# Side-chain changes in a minibinder against ribosomal protein bS6

A phenylalanine on an accessible strand marked the binding site on the small ribosomal subunit protein bS6 of Treponema pallidum subsp. pallidum. Beside it ran a helix bearing an aspartate and two arginines. An 88-residue minibinder paired its fourth strand with that target strand. All structures and binding changes described here were computed, and none was measured in the laboratory.

Target sequence: MRTYELMAVFSAHEDLFLQGSTAVRALLQENDAVIAREDHIGERELAYPLKKQKRGRYLLFIVQCEPGKVRELDHKLRLRHDLLTHLFVRVDS

Starting binder: MPLYTREDAEALARRFGLDPSKMVFRVFPEYGWLAIAAEIGEDDDGDTVYEYLLFDPEGELLVLRHFPTAESEIDDVFAEFVERAASR

Predicted complex (target, then binder):
Amino acid sequence: MRTYELMAVFSAHEDLFLQGSTAVRALLQENDAVIAREDHIGERELAYPLKKQKRGRYLLFIVQCEPGKVRELDHKLRLRHDLLTHLFVRVDS
Amino acid sequence: MPLYTREDAEALARRFGLDPSKMVFRVFPEYGWLAIAAEIGEDDDGDTVYEYLLFDPEGELLVLRHFPTAESEIDDVFAEFVERAASR
Repeated sequence: MRTYELMAVFSAHEDLFLQGSTAVRALLQENDAVIAREDHIGERELAYPLKKQKRGRYLLFIVQCEPGKVRELDHKLRLRHDLLTHLFVRVDS
Repeated sequence: MPLYTREDAEALARRFGLDPSKMVFRVFPEYGWLAIAAEIGEDDDGDTVYEYLLFDPEGELLVLRHFPTAESEIDDVFAEFVERAASR
């Protein structure tokens, strides 16, 4: 069991953000990842356009899961059309 | 403790569904870490998207990120991720 930061960047469009963030929470829970905290970062300009969008809506999840689950989560997250990109960083020792 | 080899990097890349024939890897002996970048497709603008992975000496994932980058930028991205992970 490790703690990860999952930075998820969604479309800034309200309905896509709601759809995407709800789906990511469900995905984490279905894959035995415990959401310890969510930090709503807000809308930010992207360093480069993603899926033809210049802005994204950032949501930081602090998750606890087995390291082996990150591969499965990554694959499933990449399939989402409402998610522009994501990043995992291990934050515990 | 032995450093990662190309065979190790290829096995880890395959475990993450990545094509080893399209990867770049670097070993960081100071930490015993392994960094991998592999092509996973193109974005809507046709730019190549790489998946970046950083592993500790036990094969546990430290960093995973994907974004479009030029092939010439890969080593700079590796260095950035190593610095971030080492500064904990």

Every mutation was made in the binder, and each mutant was compared with the baseline, the best design up to that point.

## 1. Leu61Lys and Leu62Phe

Swapping in Leu61Lys and Leu62Phe gave a far weaker predicted binder. In the starting design, loop residue Leu61 rested against target Val70, while Leu62 formed a backbone hydrogen bond with target Arg90. The mutant could not be placed reliably on the target, and neither mutation could be blamed alone.

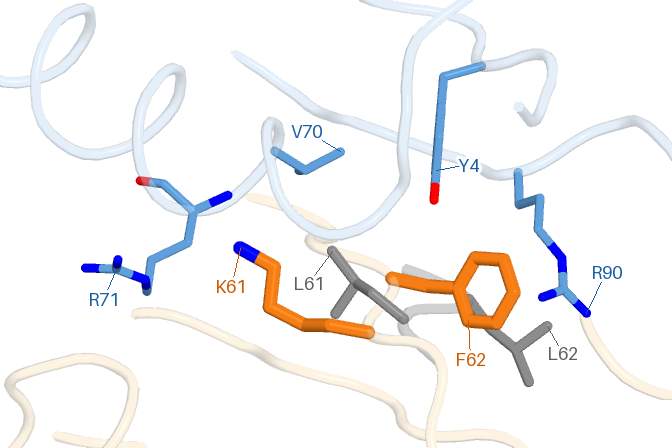
Leu61Lys and Leu62Phe are overlaid on the earlier pose near target Tyr4, Val70, Arg71 and Arg90, with old side chains gray, new ones orange and target residues blue. These views use one predicted model apiece and draw its polar contacts as dashes; only those that persist from model to model count as bonds in the text.

## 2. Glu51Lys

According to the prediction, the Glu51Lys mutant bound better, and it became the baseline. On the binder's third strand, Glu51 had formed a salt bridge with target Arg78 but lay close to the negative charge of target Asp74. Lysine reversed this arrangement, pairing with the aspartate while sitting near the arginine. Relieving repulsion from target Asp74 apparently outweighed both the new like-charge contact and a lost hydrogen bond between binder His66 and target His86.

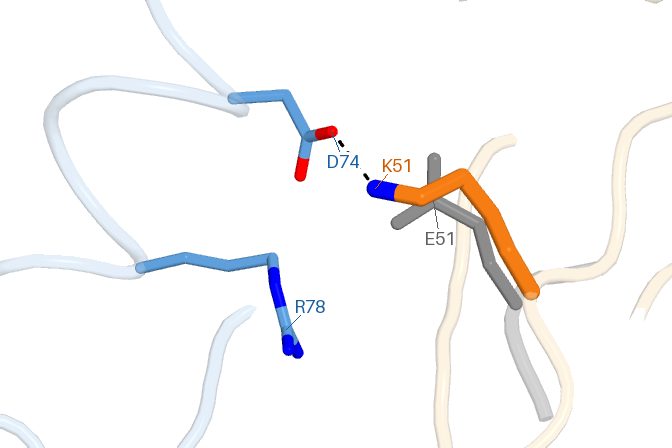
Glu51Lys is shown with target Asp74 and Arg78.

## 3. Leu61Glu

The binder carrying Leu61Glu fell far short of the baseline in predicted binding. Leu61 had touched target Val70 and made a backbone hydrogen bond to target Tyr4, whereas the mutant had no dependable pose. Both charges had now fared badly at this position, suggesting that the nonpolar valine needed a hydrophobic partner.

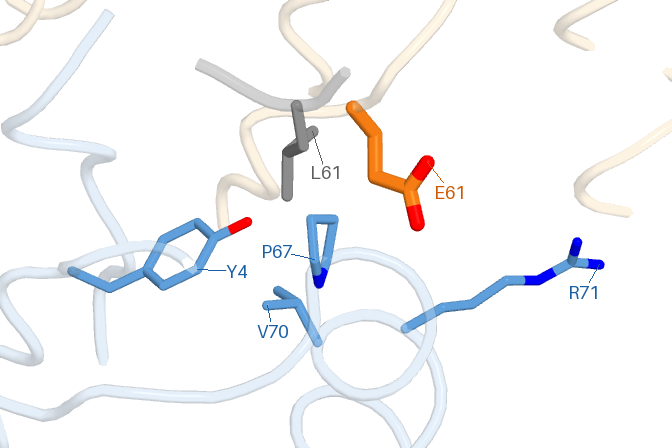
Leu61Glu is shown with target Tyr4, Pro67, Val70 and Arg71.

## 4. Phe16Trp

For Phe16Trp, predicted binding was higher, and the mutation was kept. Phe16, in the binder's first helix, had lain against target Arg71. Tryptophan retained that contact and also reached target Val70. Its larger ring probably covered more of the target helix, although binder Leu62 stopped packing against target Arg90.

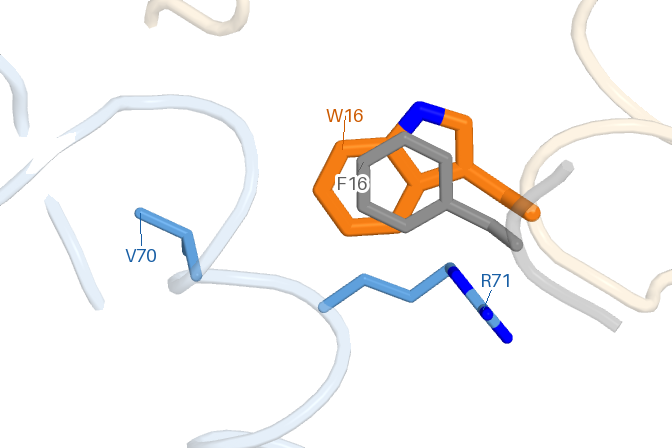
Phe16Trp is shown with target Val70 and Arg71.

## 5. Leu64Trp and Arg65Asn

With Leu64Trp and Arg65Asn swapped in, the binder was predicted to be far weaker. On the pairing strand, Leu64 had nestled against target Asp74 and Phe88 and hydrogen-bonded to the latter's backbone, while Arg65 touched target Leu87. No convincing complex emerged. Tryptophan may have been too bulky to let the strands meet, but its effect was not isolated.

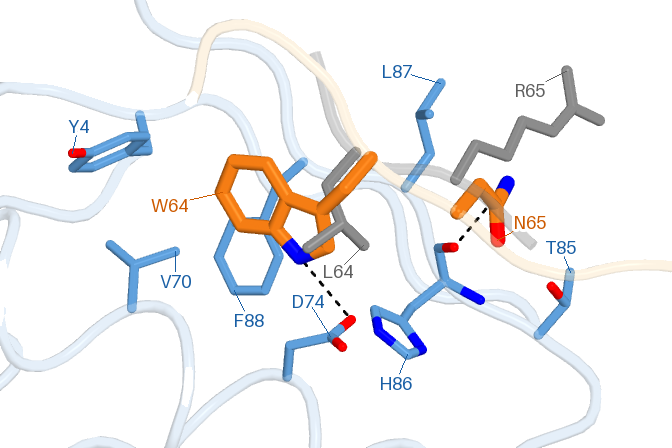
Leu64Trp and Arg65Asn are shown with target residues including Asp74, Leu87 and Phe88.

## 6. Trp16Glu and Glu60Met

The prediction had the Trp16Glu and Glu60Met mutant binding far worse than the baseline. It removed both the ring covering target Val70 and Arg71 and the loop carboxylate that formed salt bridges with target Arg2 and Arg90. Either loss might explain why its placement became uncertain.

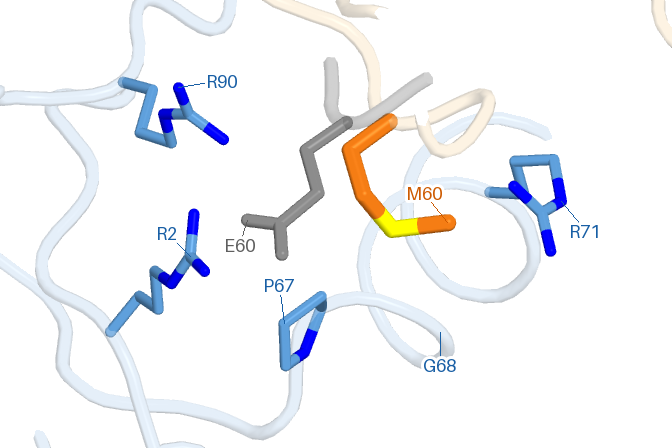
Glu60Met is shown with target residues including Arg2, Pro67 and Arg90.

## 7. Arg65Gln and His66Asn

The binder carrying Arg65Gln and His66Asn outperformed the baseline in modelled binding, and both mutations were carried forward. Gln65 preserved the contact with target Leu87. His66 had hydrogen-bonded to target Arg78 and touched target His86; Asn66 still lay against the arginine but bonded to target Asp74 instead. Elsewhere, binder Leu62 and Arg84 gained packing against target Arg90 and Val89, respectively. The smaller amides may have let the strand settle better, though the credit could not be divided between them.

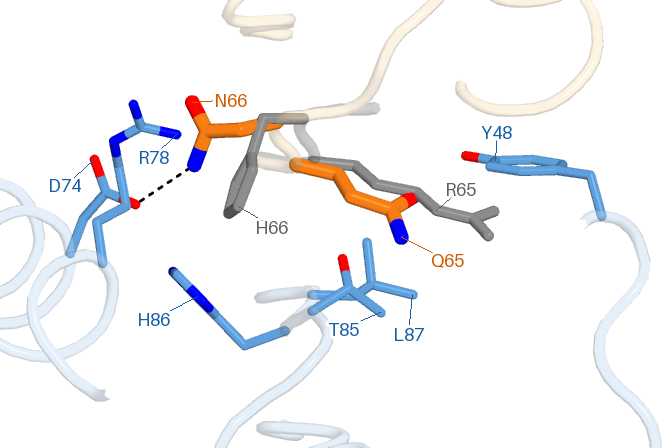
Arg65Gln and His66Asn are shown with target residues including Asp74, Arg78, His86 and Leu87.

## 8. Gln65Asp

For Gln65Asp, computed binding was lower. Aspartate still touched target Leu87, but the binder's terminal Arg88 lost contact with target Val91. A short, charged side chain was plausibly a poorer neighbor for leucine than glutamine had been.

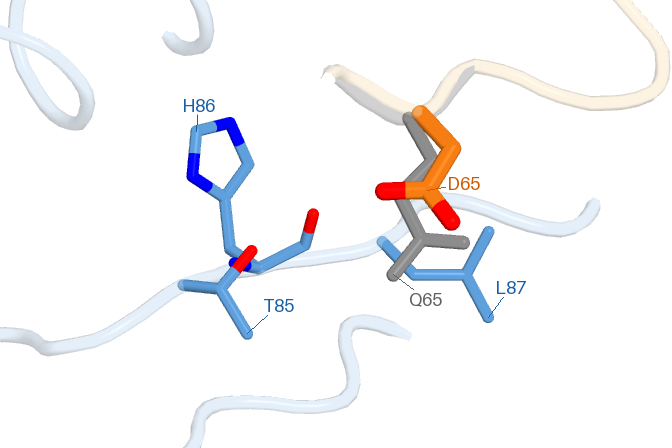
Gln65Asp is shown with target Thr85, His86 and Leu87.

## 9. Leu64Val

Introducing Leu64Val left a weaker predicted binder. Valine kept the contacts with target Asp74 and Phe88, including the backbone hydrogen bond, and binder Ile40 gained a contact with target Arg78. The contacts therefore did not explain the decline, though the shorter side chain may have filled the space less snugly.

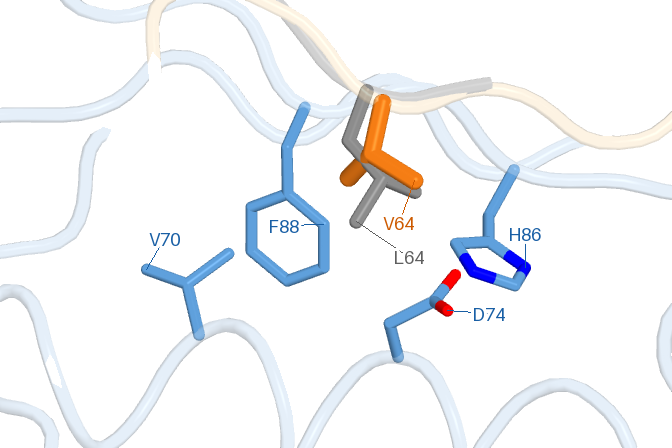
Leu64Val is shown with target Val70, Asp74, His86 and Phe88.

## 10. Gln65Asp and Arg84Leu

According to the prediction, the mutant with Gln65Asp and Arg84Leu bound about as well as the baseline, which was retained. Asp65 again touched target Leu87. In the binder's second helix, Arg84 had contacted target Leu87 and Val89, and leucine kept only the latter. Since Gln65Asp alone had been harmful, Arg84Leu appeared to compensate.

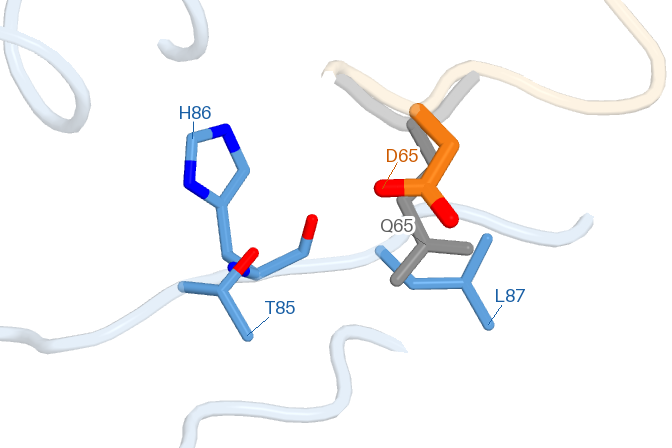
Gln65Asp is shown beside target Thr85, His86 and Leu87.

## 11. Arg15Glu and Arg84Leu

The binder carrying Arg15Glu and Arg84Leu surpassed the baseline in predicted binding and replaced it. Arg15, in the first helix, had made a backbone hydrogen bond to target Arg71, which Glu15 only grazed. Leu84 lay against target Leu87 and Val89 as arginine had, but offered this nonpolar patch an uncharged partner. Binder Glu60 also gained packing against target Arg2 and Pro67. Together with the preceding mutant, this pointed to a benefit from leucine, while the contribution of Glu15 remained unresolved.

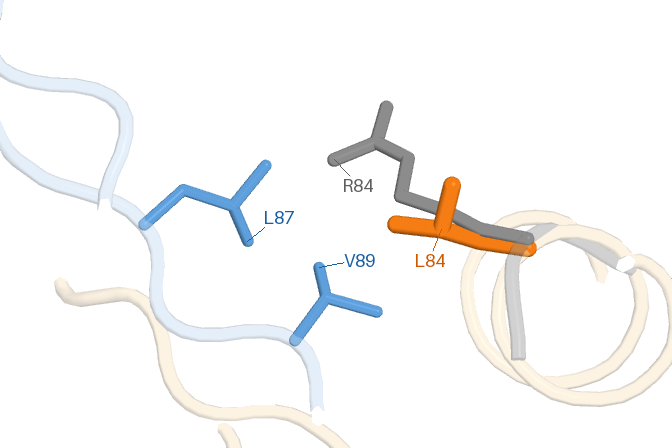
Arg84Leu is shown with target Leu87 and Val89.

## 12. Asn66Ser

For Asn66Ser, predicted binding held roughly steady, and the baseline stood. Serine stayed against target Arg78 but lacked the hydrogen bond to target Asp74 and the backbone hydrogen bond to target Thr85. Those bonds seemed to provide little net benefit.

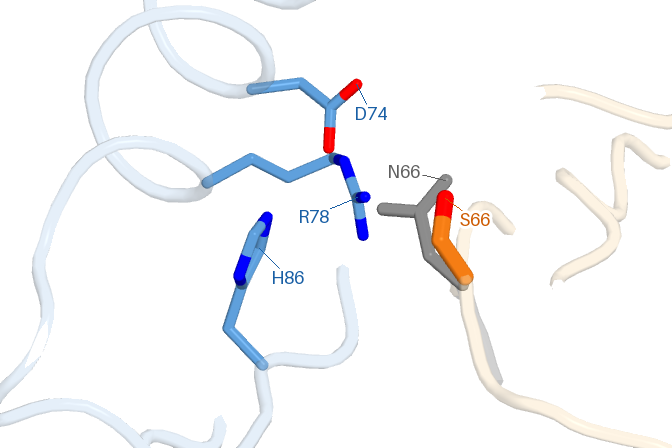
Asn66Ser is shown with target Asp74, Arg78 and His86.

## 13. Glu39Leu

Swapping in Glu39Leu left modelled binding much like that of the baseline, and the mutation was not kept. Neither side chain at this second-strand position made lasting contact with the target. Neighboring Ile40 lost its contact with target Arg78 at no evident cost.

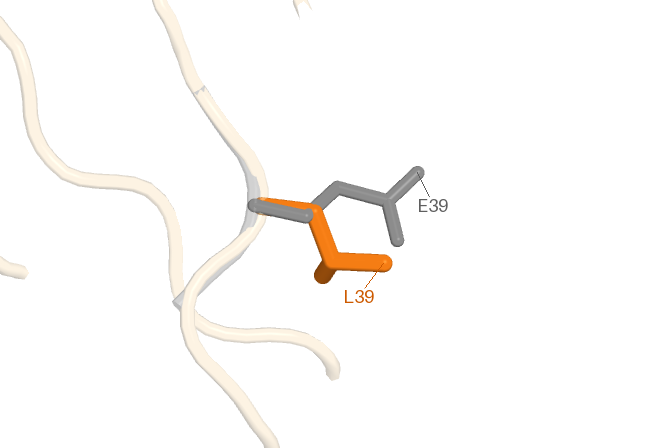
Glu39Leu is shown with no target residue close enough to draw.

## 14. Asn66Asp

The Asn66Asp mutant was predicted to bind about as well as the baseline, so asparagine stayed. Aspartate formed a salt bridge with target Arg78 but replaced the hydrogen bond to target Asp74 with a close approach of like charges. Attraction and repulsion may have roughly cancelled.

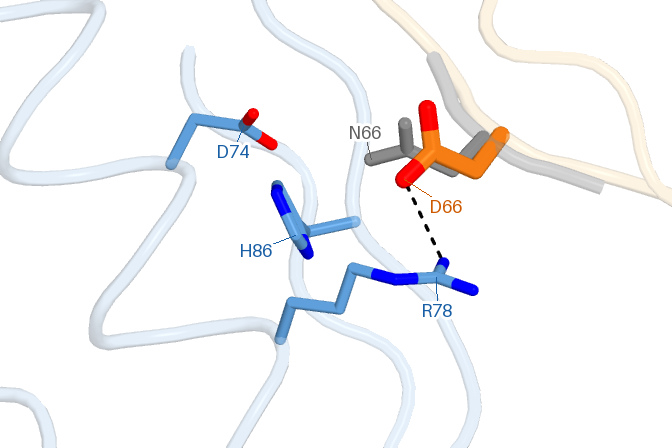
Asn66Asp is shown with target Asp74, Arg78 and His86.

## 15. Asp47Asn

The binder carrying Asp47Asn roughly matched the baseline in computed binding and was set aside. This third-strand position had no persistent target partner before or after, which probably explained why removing its charge mattered little.

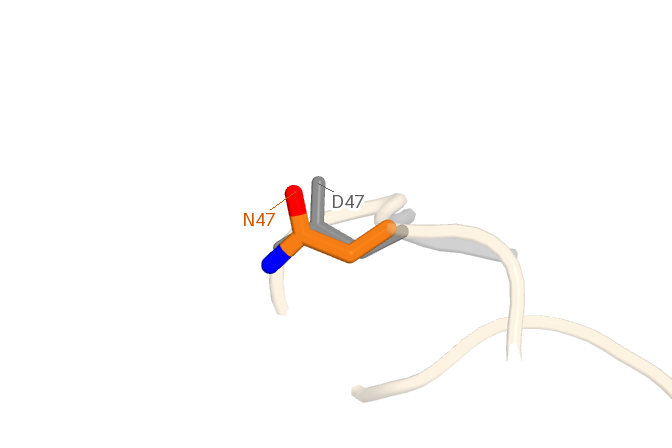
Asp47Asn is shown with no target residue within drawing range.

## 16. Leu64Ala

For Leu64Ala, predicted binding was lower. Alanine preserved the backbone hydrogen bond with target Phe88 but lost the packing against that residue and target Asp74. Binder Gln65 and Asn66 also lost hydrogen bonds to target Thr85 and Asp74, respectively, and a new salt bridge from binder Glu15 to target Arg71 did not make up the difference. Strand pairing here apparently needed the support of a well-fitted side chain.

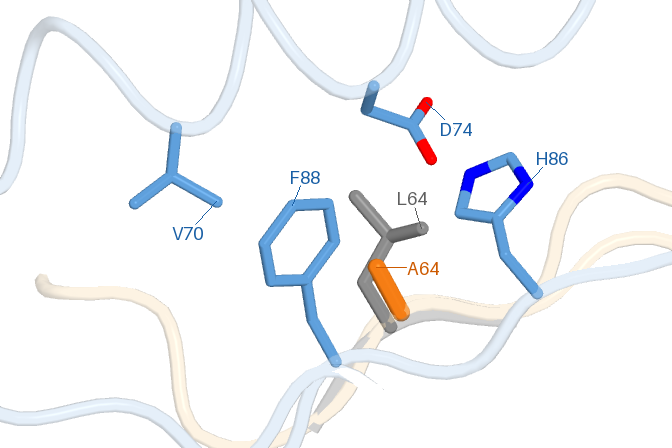
Leu64Ala is shown with target Val70, Asp74, His86 and Phe88.

## 17. Val63Phe and Asn66Trp

Introducing Val63Phe and Asn66Trp produced a far weaker predicted binder. Val63 had only brushed the target strand, whereas Phe63 pressed against target Val89. Trp66 lay against target Arg78, Thr85 and His86 but lacked asparagine's hydrogen bonds. Meanwhile, binder Leu61 parted from target Val70. Because serine had shed the same hydrogen bonds harmlessly, added bulk at one or both positions was the likelier cause.

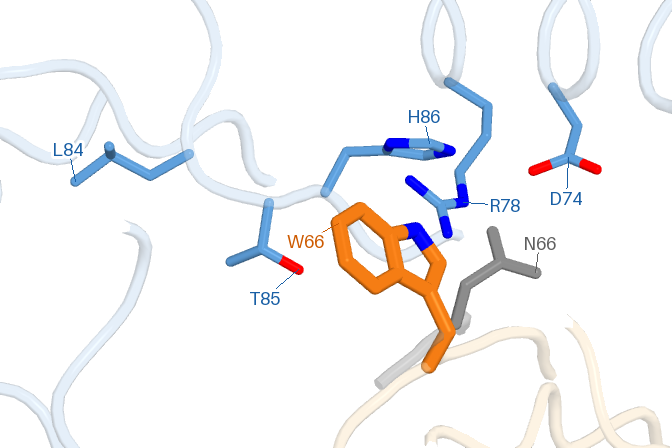
Asn66Trp is shown with target residues including Asp74, Arg78, Thr85 and His86.

## 18. Gln65His

According to the prediction, the Gln65His mutant bound much as the baseline did, and it was not adopted. Histidine reproduced glutamine's hydrogen bond to target Thr85 and its contact with target Leu87, apparently filling the same role. A salt bridge between binder Asp45 and target Lys52 disappeared without an obvious penalty.

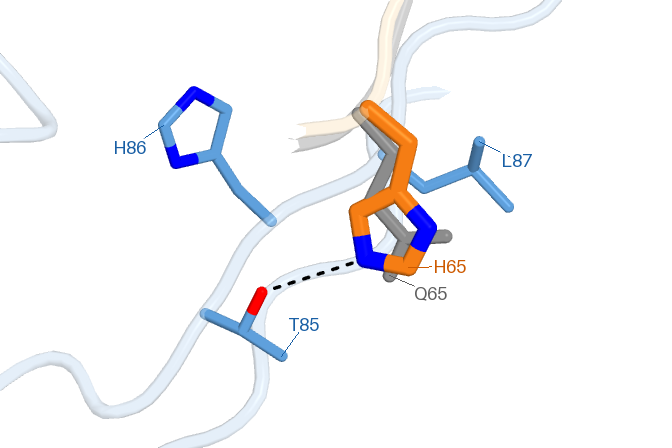
Gln65His is shown with target Thr85, His86 and Leu87.

## 19. Lys51Gln and Leu53Asn

The binder carrying Lys51Gln and Leu53Asn about equalled the baseline in predicted binding and did not replace it. Gln51 gave up the salt bridge with target Asp74 and scarcely reached either that residue or target Arg78. Binder position 53, on the same strand, made no stable target contact in either form. Although two positions changed, the result suggested that the earlier gain from Glu51Lys owed more to removing glutamate than to adding lysine.

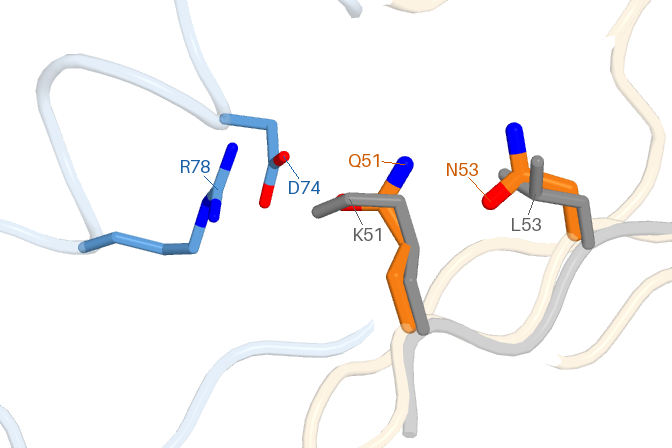
Lys51Gln and Leu53Asn are shown with target Asp74 and Arg78.

## The best design and what the target favored

Mutant 11 was the best overall and was predicted to bind far better than the start, with a confidently modelled interface. It carried Arg15Glu, Phe16Trp, Glu51Lys, Arg65Gln, His66Asn and Arg84Leu.

Final binder: MPLYTREDAEALAREWGLDPSKMVFRVFPEYGWLAIAAEIGEDDDGDTVYKYLLFDPEGELLVLQNFPTAESEIDDVFAEFVELAASR

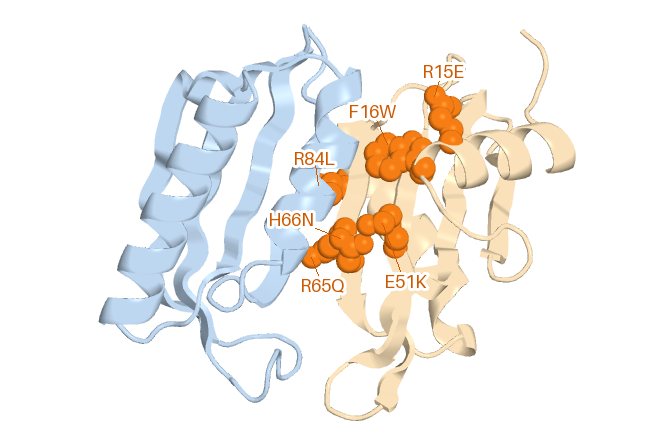
The final complex is shown with the target pale blue, the binder pale orange and side chains that differ from the start as orange spheres.

The predictions favored a binder strand paired through the backbones of Leu62 and Leu64 with target Arg90 and Phe88. Leucine suited binder position 64 better than valine or alanine. Around this core, they favored leucine at binder position 61 against target Val70, tryptophan at 16 against target Arg71, and leucine at 84 against target Leu87 and Val89. The best design also kept Glu60 paired with target Arg2 and Arg90, and Asp56 with the latter, although neither acid was tested alone.

Facing target Asp74 and Arg78, the predictions preferred lysine to glutamate at binder position 51, with glutamine apparently acceptable, and allowed small polar side chains at 66. Glutamine or histidine served at binder position 65. The changes to avoid were a charge at 61, aspartate at 65 and a smaller side chain at 64. On the less direct evidence of double mutants, the predictions also disfavored adding large aromatic rings along the pairing strand.